The surface that the binder covers is a patch of helix and loop, small and mostly uncharged. Alanines and a leucine give it greasy spots, threonines and a glutamine add polar ones, and a tyrosine, a histidine and a single glutamate stand out as larger features. It belongs to an AMP-binding protein from Enterobacteriaceae, shown here perhaps as one domain. The binder is an antibody Fv, with chains VH and VL. Every structure here is modelled, and every verdict on binding is computed from such models, not measured.

Target sequence: DAVERVARYLRQQGIGRGQVVGIIAEHSAQTVMVIYGILRCGAAFLPLNPALPTTRLYAMCRKAQVAHILYDPAMHELTQALALPASSLLQALATSALARE

Starting design, VH and VL: VH: QVQLVQSGAEVKKPGASVKVSCRASGYTITDYYVSWVRQAPGQGLEWMGWISALFGKTDYSQKLQGRVTMTTDTSTNTVYMELRTLQSDDTAVYYCARGPDVLGGGSSKDYLRVWGQGTTVTVSS VL: DVVMTQSPLSLPVTLGQPASISCRSSQSLSVDEDNSYLNWFQQGPGQSPRRLIYKASNRDSGVPDRFSGSGSGTDFTLKISRVEAEDVGVYYCMQSLKTRLTFGGGTKVEIK

This is the structural model for those sequences.
Amino acid sequence: DAVERVARYLRQQGIGRGQVVGIIAEHSAQTVMVIYGILRCGAAFLPLNPALPTTRLYAMCRKAQVAHILYDPAMHELTQALALPASSLLQALATSALARE
Amino acid sequence: QVQLVQSGAEVKKPGASVKVSCRASGYTITDYYVSWVRQAPGQGLEWMGWISALFGKTDYSQKLQGRVTMTTDTSTNTVYMELRTLQSDDTAVYYCARGPDVLGGGSSKDYLRVWGQGTTVTVSS
Amino acid sequence: DVVMTQSPLSLPVTLGQPASISCRSSQSLSVDEDNSYLNWFQQGPGQSPRRLIYKASNRDSGVPDRFSGSGSGTDFTLKISRVEAEDVGVYYCMQSLKTRLTFGGGTKVEIK
């Protein structure tokens, strides 16, 4: 269910096969579900350690051609400094499916 | 101590371009994003875009995409905004304003707290 | 882009009385229950804008405590508990949830 919500959210953002989604989040069951959601929509994920310098995080994102970042709310400001398309994990998890597909 | 000082007023004909400068003192422009915001007479504030000198990265408002270019010169600690193909409704005061710290994780305390004095651009035939 | 709508457009107030300005966004500005990325600015005649409030409710240094911000999700309010003569000007909300910043249309506060 959470996996499907994340996958659907990412498809709505135009994310799928051949694209990379960055993730800035603590280890948690929720984060694992988000990772599976990224994989379910056909994208790859790139874990981004928030303890790394912002310049290194940006370089990693450019090298991998990250299309979107999913982040824990606590990392909002760090994520904005990277200035890539981004949404909180909570926003992606809160996405409802269309009533029927 | 942190200041943004902009270039002087400009009068332009329709179809021309204008390039406004914003010189920073009290900090190094590679450390922070800079946004440009304009305000037509009697109207509200309109965000135009931002630039990061450190990353060489820009993003522009959808309305102005294709007509605006923002650049930096780190040797003079200056940010520039160029608006092309001017029309009369581009008459406005143009402000630069400092955005978040690029290196420090983007503190909300820094978002548009420091503003330049504004540059009046008048577009008339 | 996130659309910001302010009301009222014009707010005549009596000195010493409270004033309240509303701002609504087209999408939630909250990343969690405690953090909403909504800012308030004040602009006096002929002046550059001045930020008053960040993250919905945090006053900037030097902003009088008669100014307070509140709200979450899509609905936010700026309150002035007792309006003073120097509070005349136009007030703008601005979302900073997305890097493509957007402002509300403004609310003109004037003494009646």

Residues are numbered sequentially along each chain. In the starting model, VH F55 rests on target Y58, while VH Y33 and W50 sit against the alanines at A81 and A83. VL K55 forms a salt bridge with target E77, and the third VL loop reaches target Q80. This design is the first template; each trial changes the current template, which is replaced only when a change is predicted to improve it.

Trial 1 makes the change G to P at position 105 of VH, in the third loop (CDR-H3). G105 forms a backbone-to-backbone hydrogen bond with target L78. Does G105P weaken the interaction between the binder and the target?

Prediction: Yes, it weakens the interaction, by a large margin, and the template stays. P105 has no reliably modelled position, so its contacts can't be read. Proline stiffens the chain where glycine is flexible, which probably disturbs this loop.

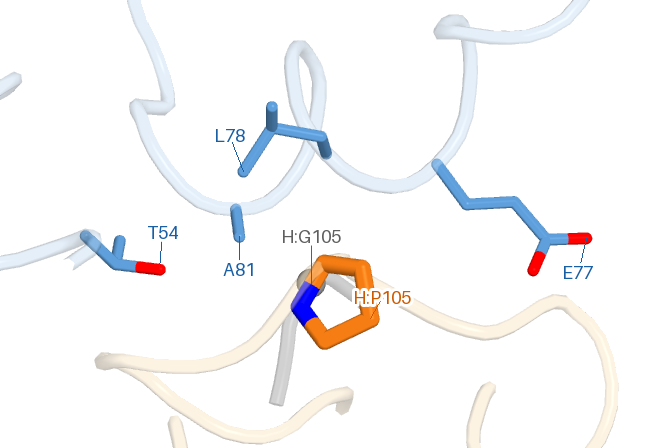
VH G105P laid onto the earlier pose, with the old side chain in gray, the new one in orange and target T54, E77, L78 and A81 in blue. Each close-up shows one of several predicted models, with close polar atoms joined by dashes; the description keeps to bonds found in a majority of the models.

Trial 2 makes two changes: G to N at position 106 of VH, and Q to P at position 27 of VL. G106, in CDR-H3, only comes near target E77 and A81; Q27, in CDR-L1, has no steady contact. Is the G106N and Q27P variant worth pursuing for binding?

Prediction: No, it binds worse, and the template stays. Neither new residue is placed reliably. The added side chain at 106 may crowd the loop, but the trial can't separate the two changes.

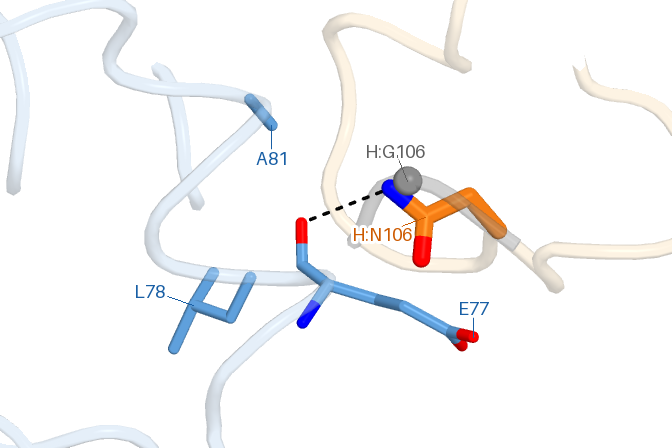
VH G106N, with target E77, L78 and A81.

Trial 3 pairs G to P at position 105 of VH with V to S at position 31 of VL. G105 bonds to the backbone of target L78, and V31, in CDR-L1, lies against target P73 and H76. Is binding to the target enhanced by the G105P and V31S variant?

Prediction: No, it is strongly diminished, and the template stays. Neither replacement has a dependable pose. G105P alone brings a similarly large predicted loss, so what V31S adds remains unknown.

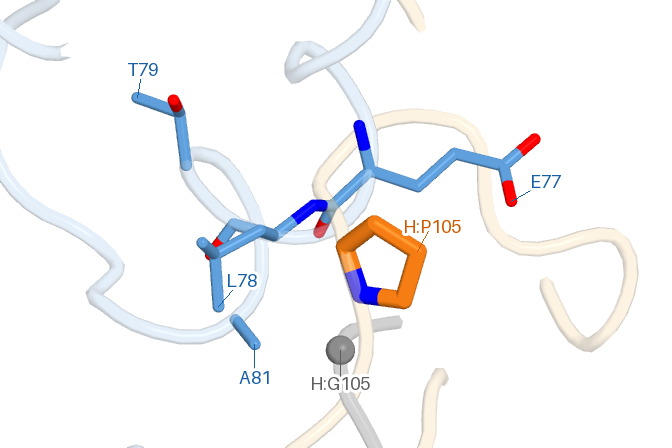
VH G105P from the paired variant, laid onto the earlier pose, with target E77, L78, T79 and A81.

Trial 4 makes the change Y to I at position 111 of VH, late in CDR-H3, where Y111 just reaches target Q80. Does Y111I weaken the interaction between the binder and the target?

Prediction: No, the interaction is essentially unaffected, and the template stays. I111 remains equally close to Q80, though VL T99 loses its own contact there. The light touch at 111 probably leaves little to gain or lose.

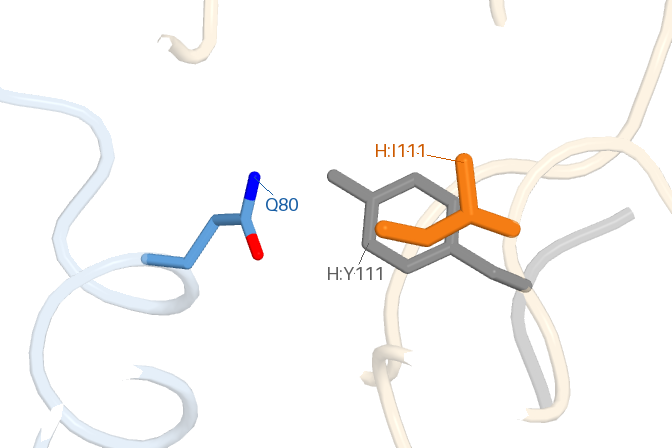
VH Y111I, with target Q80.

Trial 5 makes the change S to T at position 107 of VH, in CDR-H3. S107 sits near target E77 without a firm contact. Is the S107T variant worth pursuing for binding?

Prediction: No, it binds worse, and the template stays. T107 can't be placed with confidence. Threonine keeps the hydroxyl and adds a methyl, so the extra bulk may be what this spot tolerates poorly.

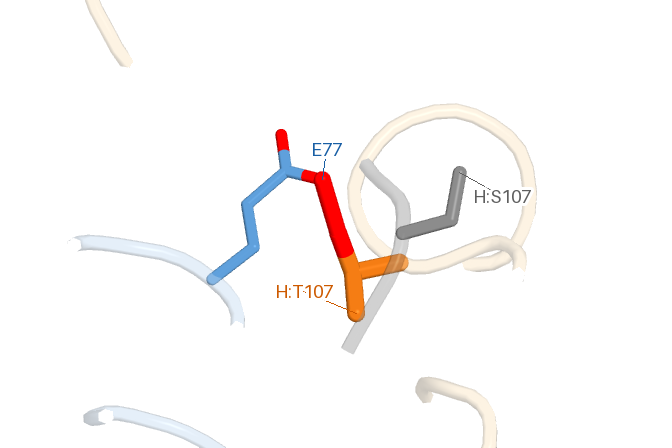
VH S107T, with target E77.

Trial 6 makes the change F to N at position 55 of VH, in CDR-H2, where F55 lies against target Y58. Is binding to the target enhanced by the F55N variant?

Prediction: No, it is greatly diminished, and the template stays. The model gives no trustworthy position for N55. A small polar side chain probably can't replace the broad greasy face that phenylalanine offers the tyrosine.

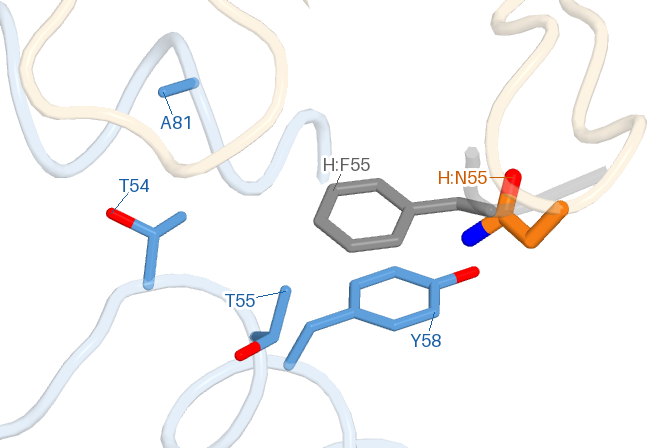
VH F55N laid onto the earlier pose, with target T54, T55, Y58 and A81.

Trial 7 makes two changes in VH: Y to R at position 33, in CDR-H1, and K to Y at position 109, in CDR-H3. Y33 rests on target A81 and A83, and its side chain hydrogen-bonds to the backbone of A81. K109 has no steady contact. Does this pair weaken the interaction between the binder and the target?

Prediction: No, the interaction tightens, and the pair is carried into a new template. R33's side chain now hydrogen-bonds to the backbone of Q80, Y109 comes near E77, and F55 gains T54. The VH G105 bond to L78 and both S108 bonds to E77 disappear, so the contacts don't fully explain the gain, and neither change can claim it alone.

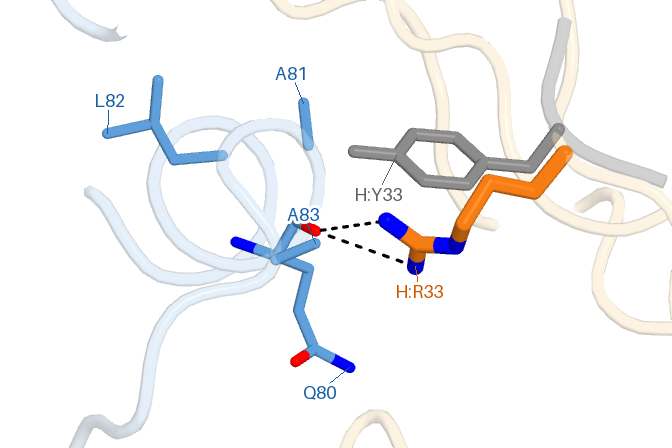
VH Y33R, with target Q80, A81, L82 and A83.

Trial 8 makes the change T to S at position 99 of VL, in CDR-L3, where T99 rests on target Q80. Is the T99S variant worth pursuing for binding?

Prediction: No, it binds far worse, and the template stays. S99 only skims Q80. Serine lacks threonine's methyl, which may account for the lighter contact, though so large a drop goes beyond what the contacts show.

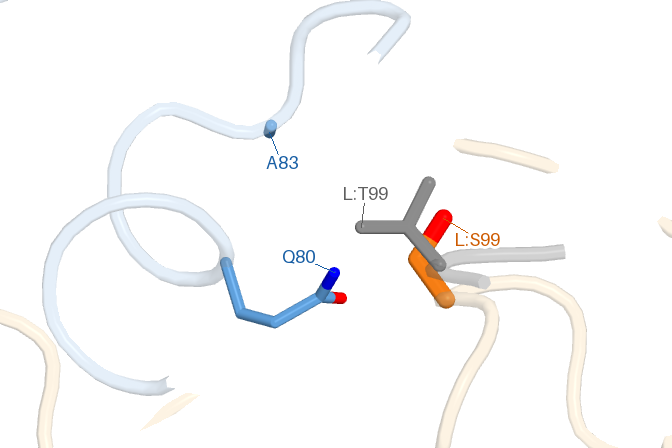
VL T99S, with target Q80 and A83.

Trial 9 pairs F to T at position 55 of VH with Y to I at position 37 of VL. F55 now covers target T54, T55 and Y58; Y37, in CDR-L1, lies on H76 and hydrogen-bonds to E77. Is binding to the target enhanced by the F55T and Y37I variant?

Prediction: No, it is severely diminished, and the template stays. Neither new side chain is confidently placed. Both aromatic rings are gone, a likely cost, but the trial can't divide the loss between them.

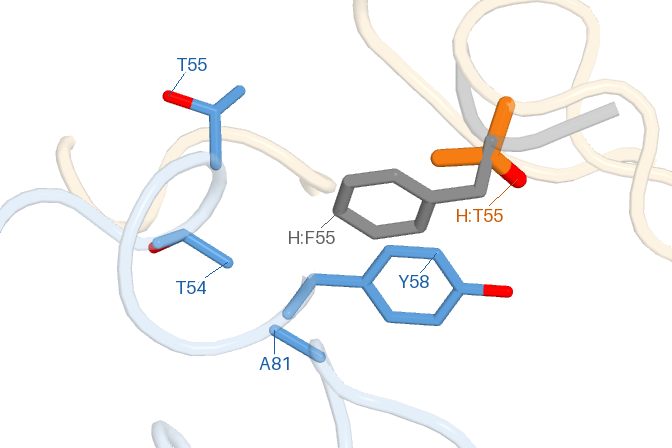
VH F55T laid onto the earlier pose, with target T54, T55, Y58 and A81.

Trial 10 makes two changes in VH: R to H at position 33 and G to L at position 104. R33's side chain hydrogen-bonds to the backbone of target Q80, and G104, in CDR-H3, makes a backbone hydrogen bond to T54. Does this pair weaken the interaction between the binder and the target?

Prediction: Yes, it weakens the interaction considerably, and the template stays. H33 bonds to the backbone of A81 instead, while L104 finds no steady contact. VL V31 gains S88, but VH K57 loses its bond to the backbone of A83. Leucine's bulk may upset the loop where glycine had none; the share due to H33 is unresolved.

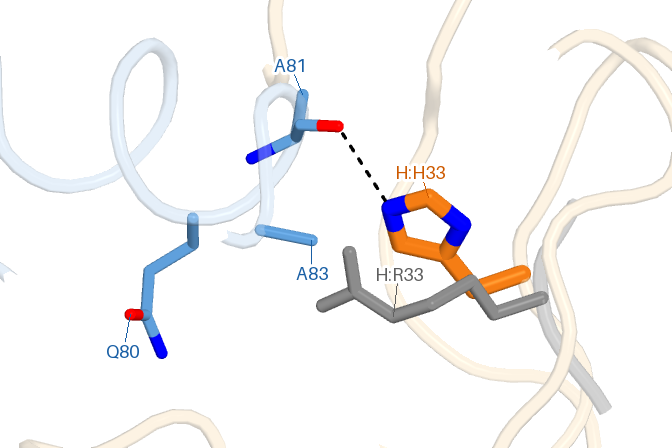
VH R33H, with target Q80, A81 and A83.

Trial 11 pairs F to V at position 55 of VH with D to Y at position 32 of VL. F55 covers target T54, T55 and Y58, and D32, in CDR-L1, touches P73. Is the F55V and D32Y variant worth pursuing for binding?

Prediction: No, it binds much worse, and the template stays. Neither replacement has a dependable position. Valine is greasy but smaller than phenylalanine and not aromatic, which probably leaves less to cover the patch; the part played by D32Y is unclear.

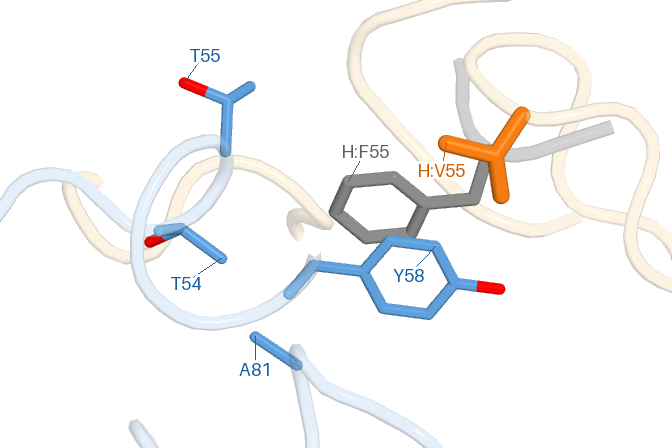
VH F55V laid onto the earlier pose, with target T54, T55, Y58 and A81.

Trial 12 makes the change L to Y at position 103 of VH, in CDR-H3, where L103 lies just within reach of target T54. Is binding to the target enhanced by the L103Y variant?

Prediction: No, it is essentially unaltered, and the template stays. Y103 comes near T54, L78 and A81, but VH K57 loses its bond to the backbone of A83 and VL K55 its salt bridge with E77. The wider reach of the larger ring may simply offset those losses.

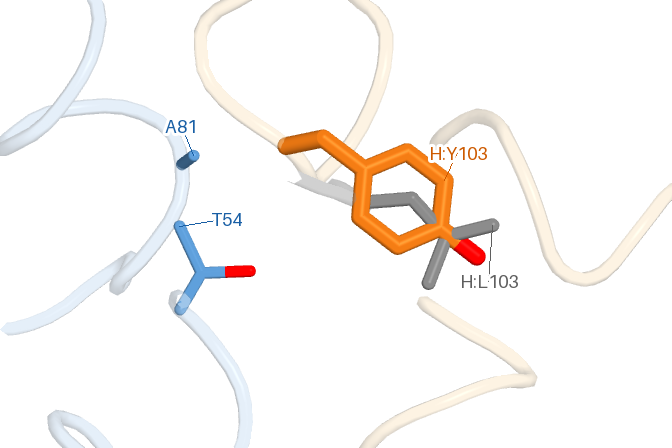
VH L103Y, with target T54 and A81.

Trial 13 makes the change P to F at position 100 of VH, early in CDR-H3, where P100 has no steady contact. Does P100F weaken the interaction between the binder and the target?

Prediction: No, the interaction tightens, and F100 enters the template. It settles against target Q80, and the G105 bond to L78 returns, while Y111 loses a hydrogen bond to Q80. The large aromatic side chain probably covers surface that proline left open.

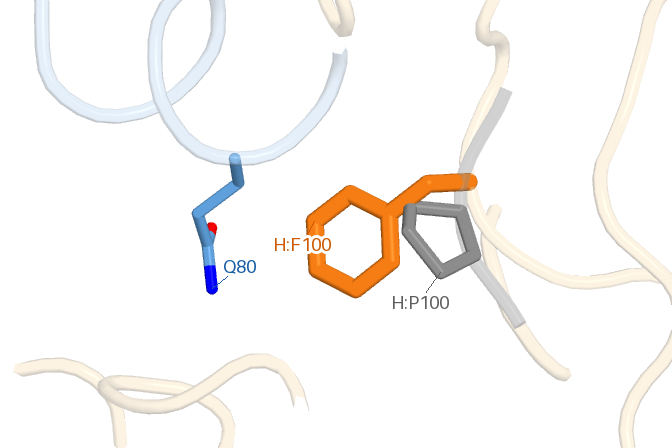
VH P100F, with target Q80.

Trial 14 makes the change K to G at position 98 of VL, in CDR-L3, where K98 only grazes target Q80. Is the K98G variant worth pursuing for binding?

Prediction: Yes, it binds better, and G98 joins the template. Its backbone now hydrogen-bonds to Q80, although VH G105 loses L78, VL V31 loses P73 and VL L97 loses H76. Removing a long charged side chain may let the loop sit closer to Q80.

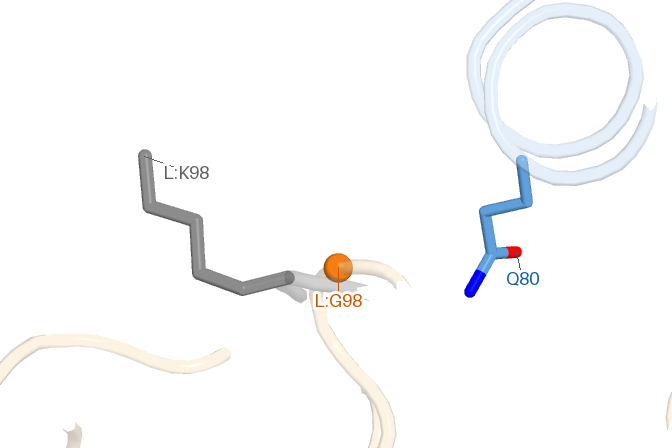
VL K98G, with target Q80.

Trial 15 makes the change S to E at position 96 of VL, in CDR-L3, where S96's backbone hydrogen-bonds to target Q80. Is binding to the target enhanced by the S96E variant?

Prediction: No, it is diminished, and the template stays. E96 loses that bond and merely approaches H76. VH K57 gains A83 and G105 regains L78, but VL T99 lets go of Q80. The larger, charged side chain probably disturbs a contact that small serine permits.

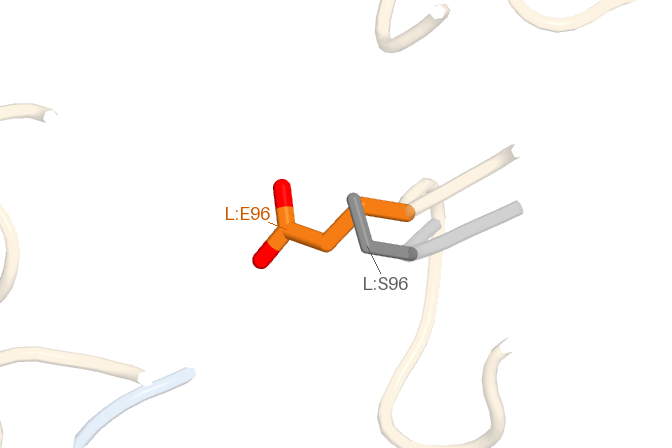
VL S96E, with no target residue close enough to be drawn.

Trial 16 makes the change F to I at position 55 of VH, where F55 covers target T54, T55 and Y58. Does F55I weaken the interaction between the binder and the target?

Prediction: Yes, it weakens the interaction, and the template stays. I55 keeps Y58 but drops both threonines. VH K57 gains A83 and G105 regains L78, while VL T99 loses Q80. Isoleucine is greasy too, so the missing size and aromatic ring are the likelier cause.

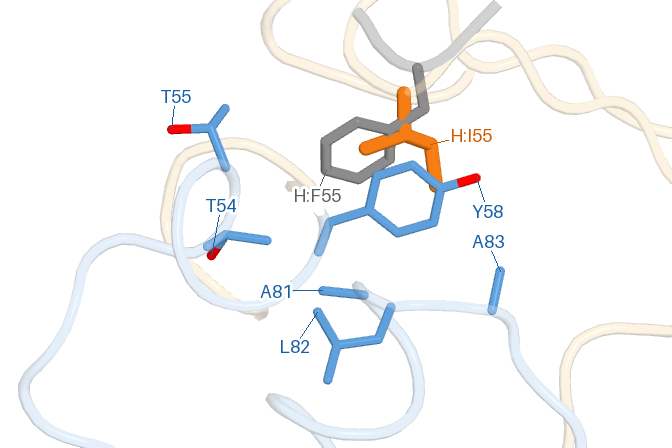
VH F55I, with target T54, T55, Y58, A81, L82 and A83.

Trial 17 makes the change T to K at position 99 of VL, where T99 rests on target Q80 and A83. Is the T99K variant worth pursuing for binding?

Prediction: No, it binds worse, and the template stays. K99 has no steady contact, VH W50 loses A83 and VH Y109 loses E77, despite renewed contacts from VH G105 to L78 and VL L97 to H76. A long charged side chain probably suits this small, uncharged spot poorly.

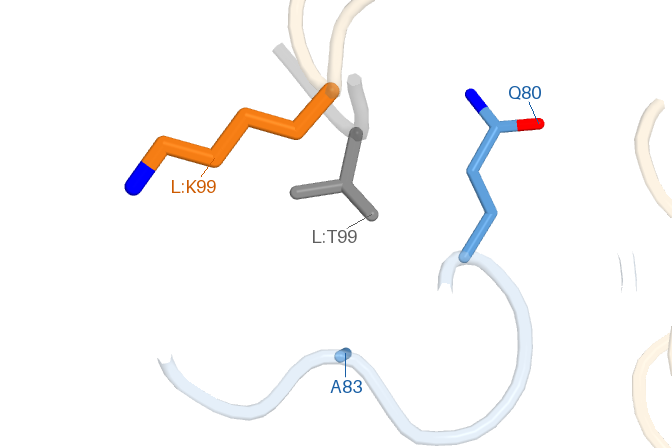
VL T99K, with target Q80 and A83.

Trial 18 makes the change L to A at position 97 of VL, in CDR-L3, where L97's backbone hydrogen-bonds to target H76 and Q80. Is binding to the target enhanced by the L97A variant?

Prediction: No, it is diminished, and the template stays. A97 keeps the H76 bond but not the one to Q80, and VL T99 also loses Q80, while VH K57 gains A83 and G105 regains L78. Trimming leucine's bulk may let the loop shift.

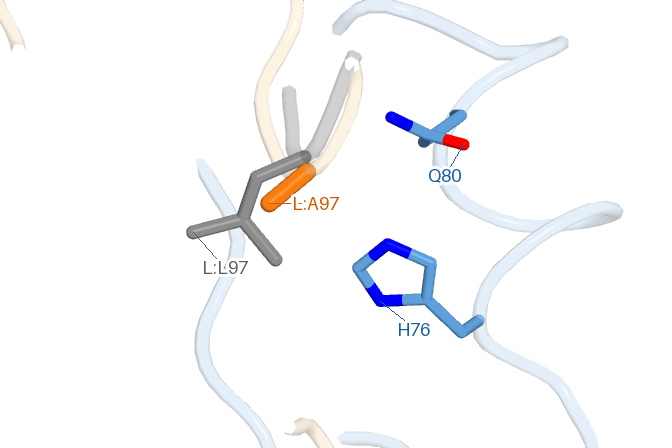
VL L97A, with target H76 and Q80.

The best design overall is therefore the template set in trial 14, with Y33R, K109Y and P100F in VH and K98G in VL. It is predicted to bind far better than the starting design.

Final design, VH and VL: VH: QVQLVQSGAEVKKPGASVKVSCRASGYTITDYRVSWVRQAPGQGLEWMGWISALFGKTDYSQKLQGRVTMTTDTSTNTVYMELRTLQSDDTAVYYCARGFDVLGGGSSYDYLRVWGQGTTVTVSS VL: DVVMTQSPLSLPVTLGQPASISCRSSQSLSVDEDNSYLNWFQQGPGQSPRRLIYKASNRDSGVPDRFSGSGSGTDFTLKISRVEAEDVGVYYCMQSLGTRLTFGGGTKVEIK

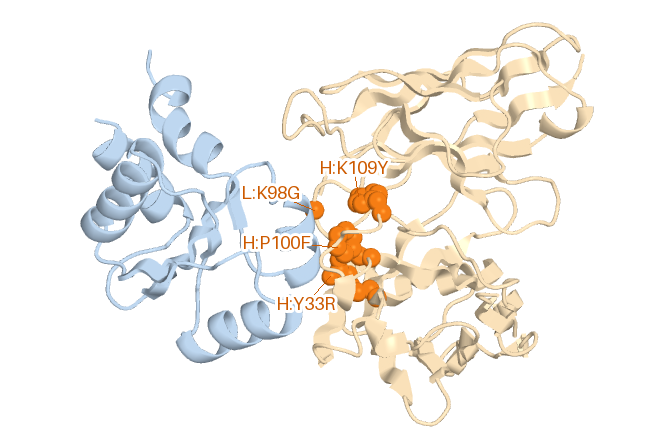
The whole final complex, with the target in pale blue, the binder in pale orange and the side chains that differ from the start as orange spheres.

What does this target want from a binder? The predictions favor a large aromatic side chain at VH 55, over target T54, T55 and Y58: asparagine and isoleucine each lose ground alone, and threonine and valine do so in company. They also favor phenylalanine at VH 100, against Q80. Arginine at VH 33 and tyrosine at VH 109 arrive together, so their separate worth is open.

Around Q80, the third VL loop seems to want compact residues and close backbone contact: serine at 96, glycine at 98 and threonine at 99, with leucine kept at 97. At 99, both the smaller serine and the longer lysine are predicted to cost binding. VL Y37 and K55 both engage E77 in the final model, though Y37 is tested only in company and K55 not at all.

What is best avoided is proline at VH 105, and probably added bulk at VH 107. Bulk at VH 104 and 106 is suspect too, though tested only alongside other changes. One caution applies to reading contacts: the VH G105 bond to L78 is absent from the best model and returns in several weaker ones, so a single regained hydrogen bond is a poor guide to predicted binding.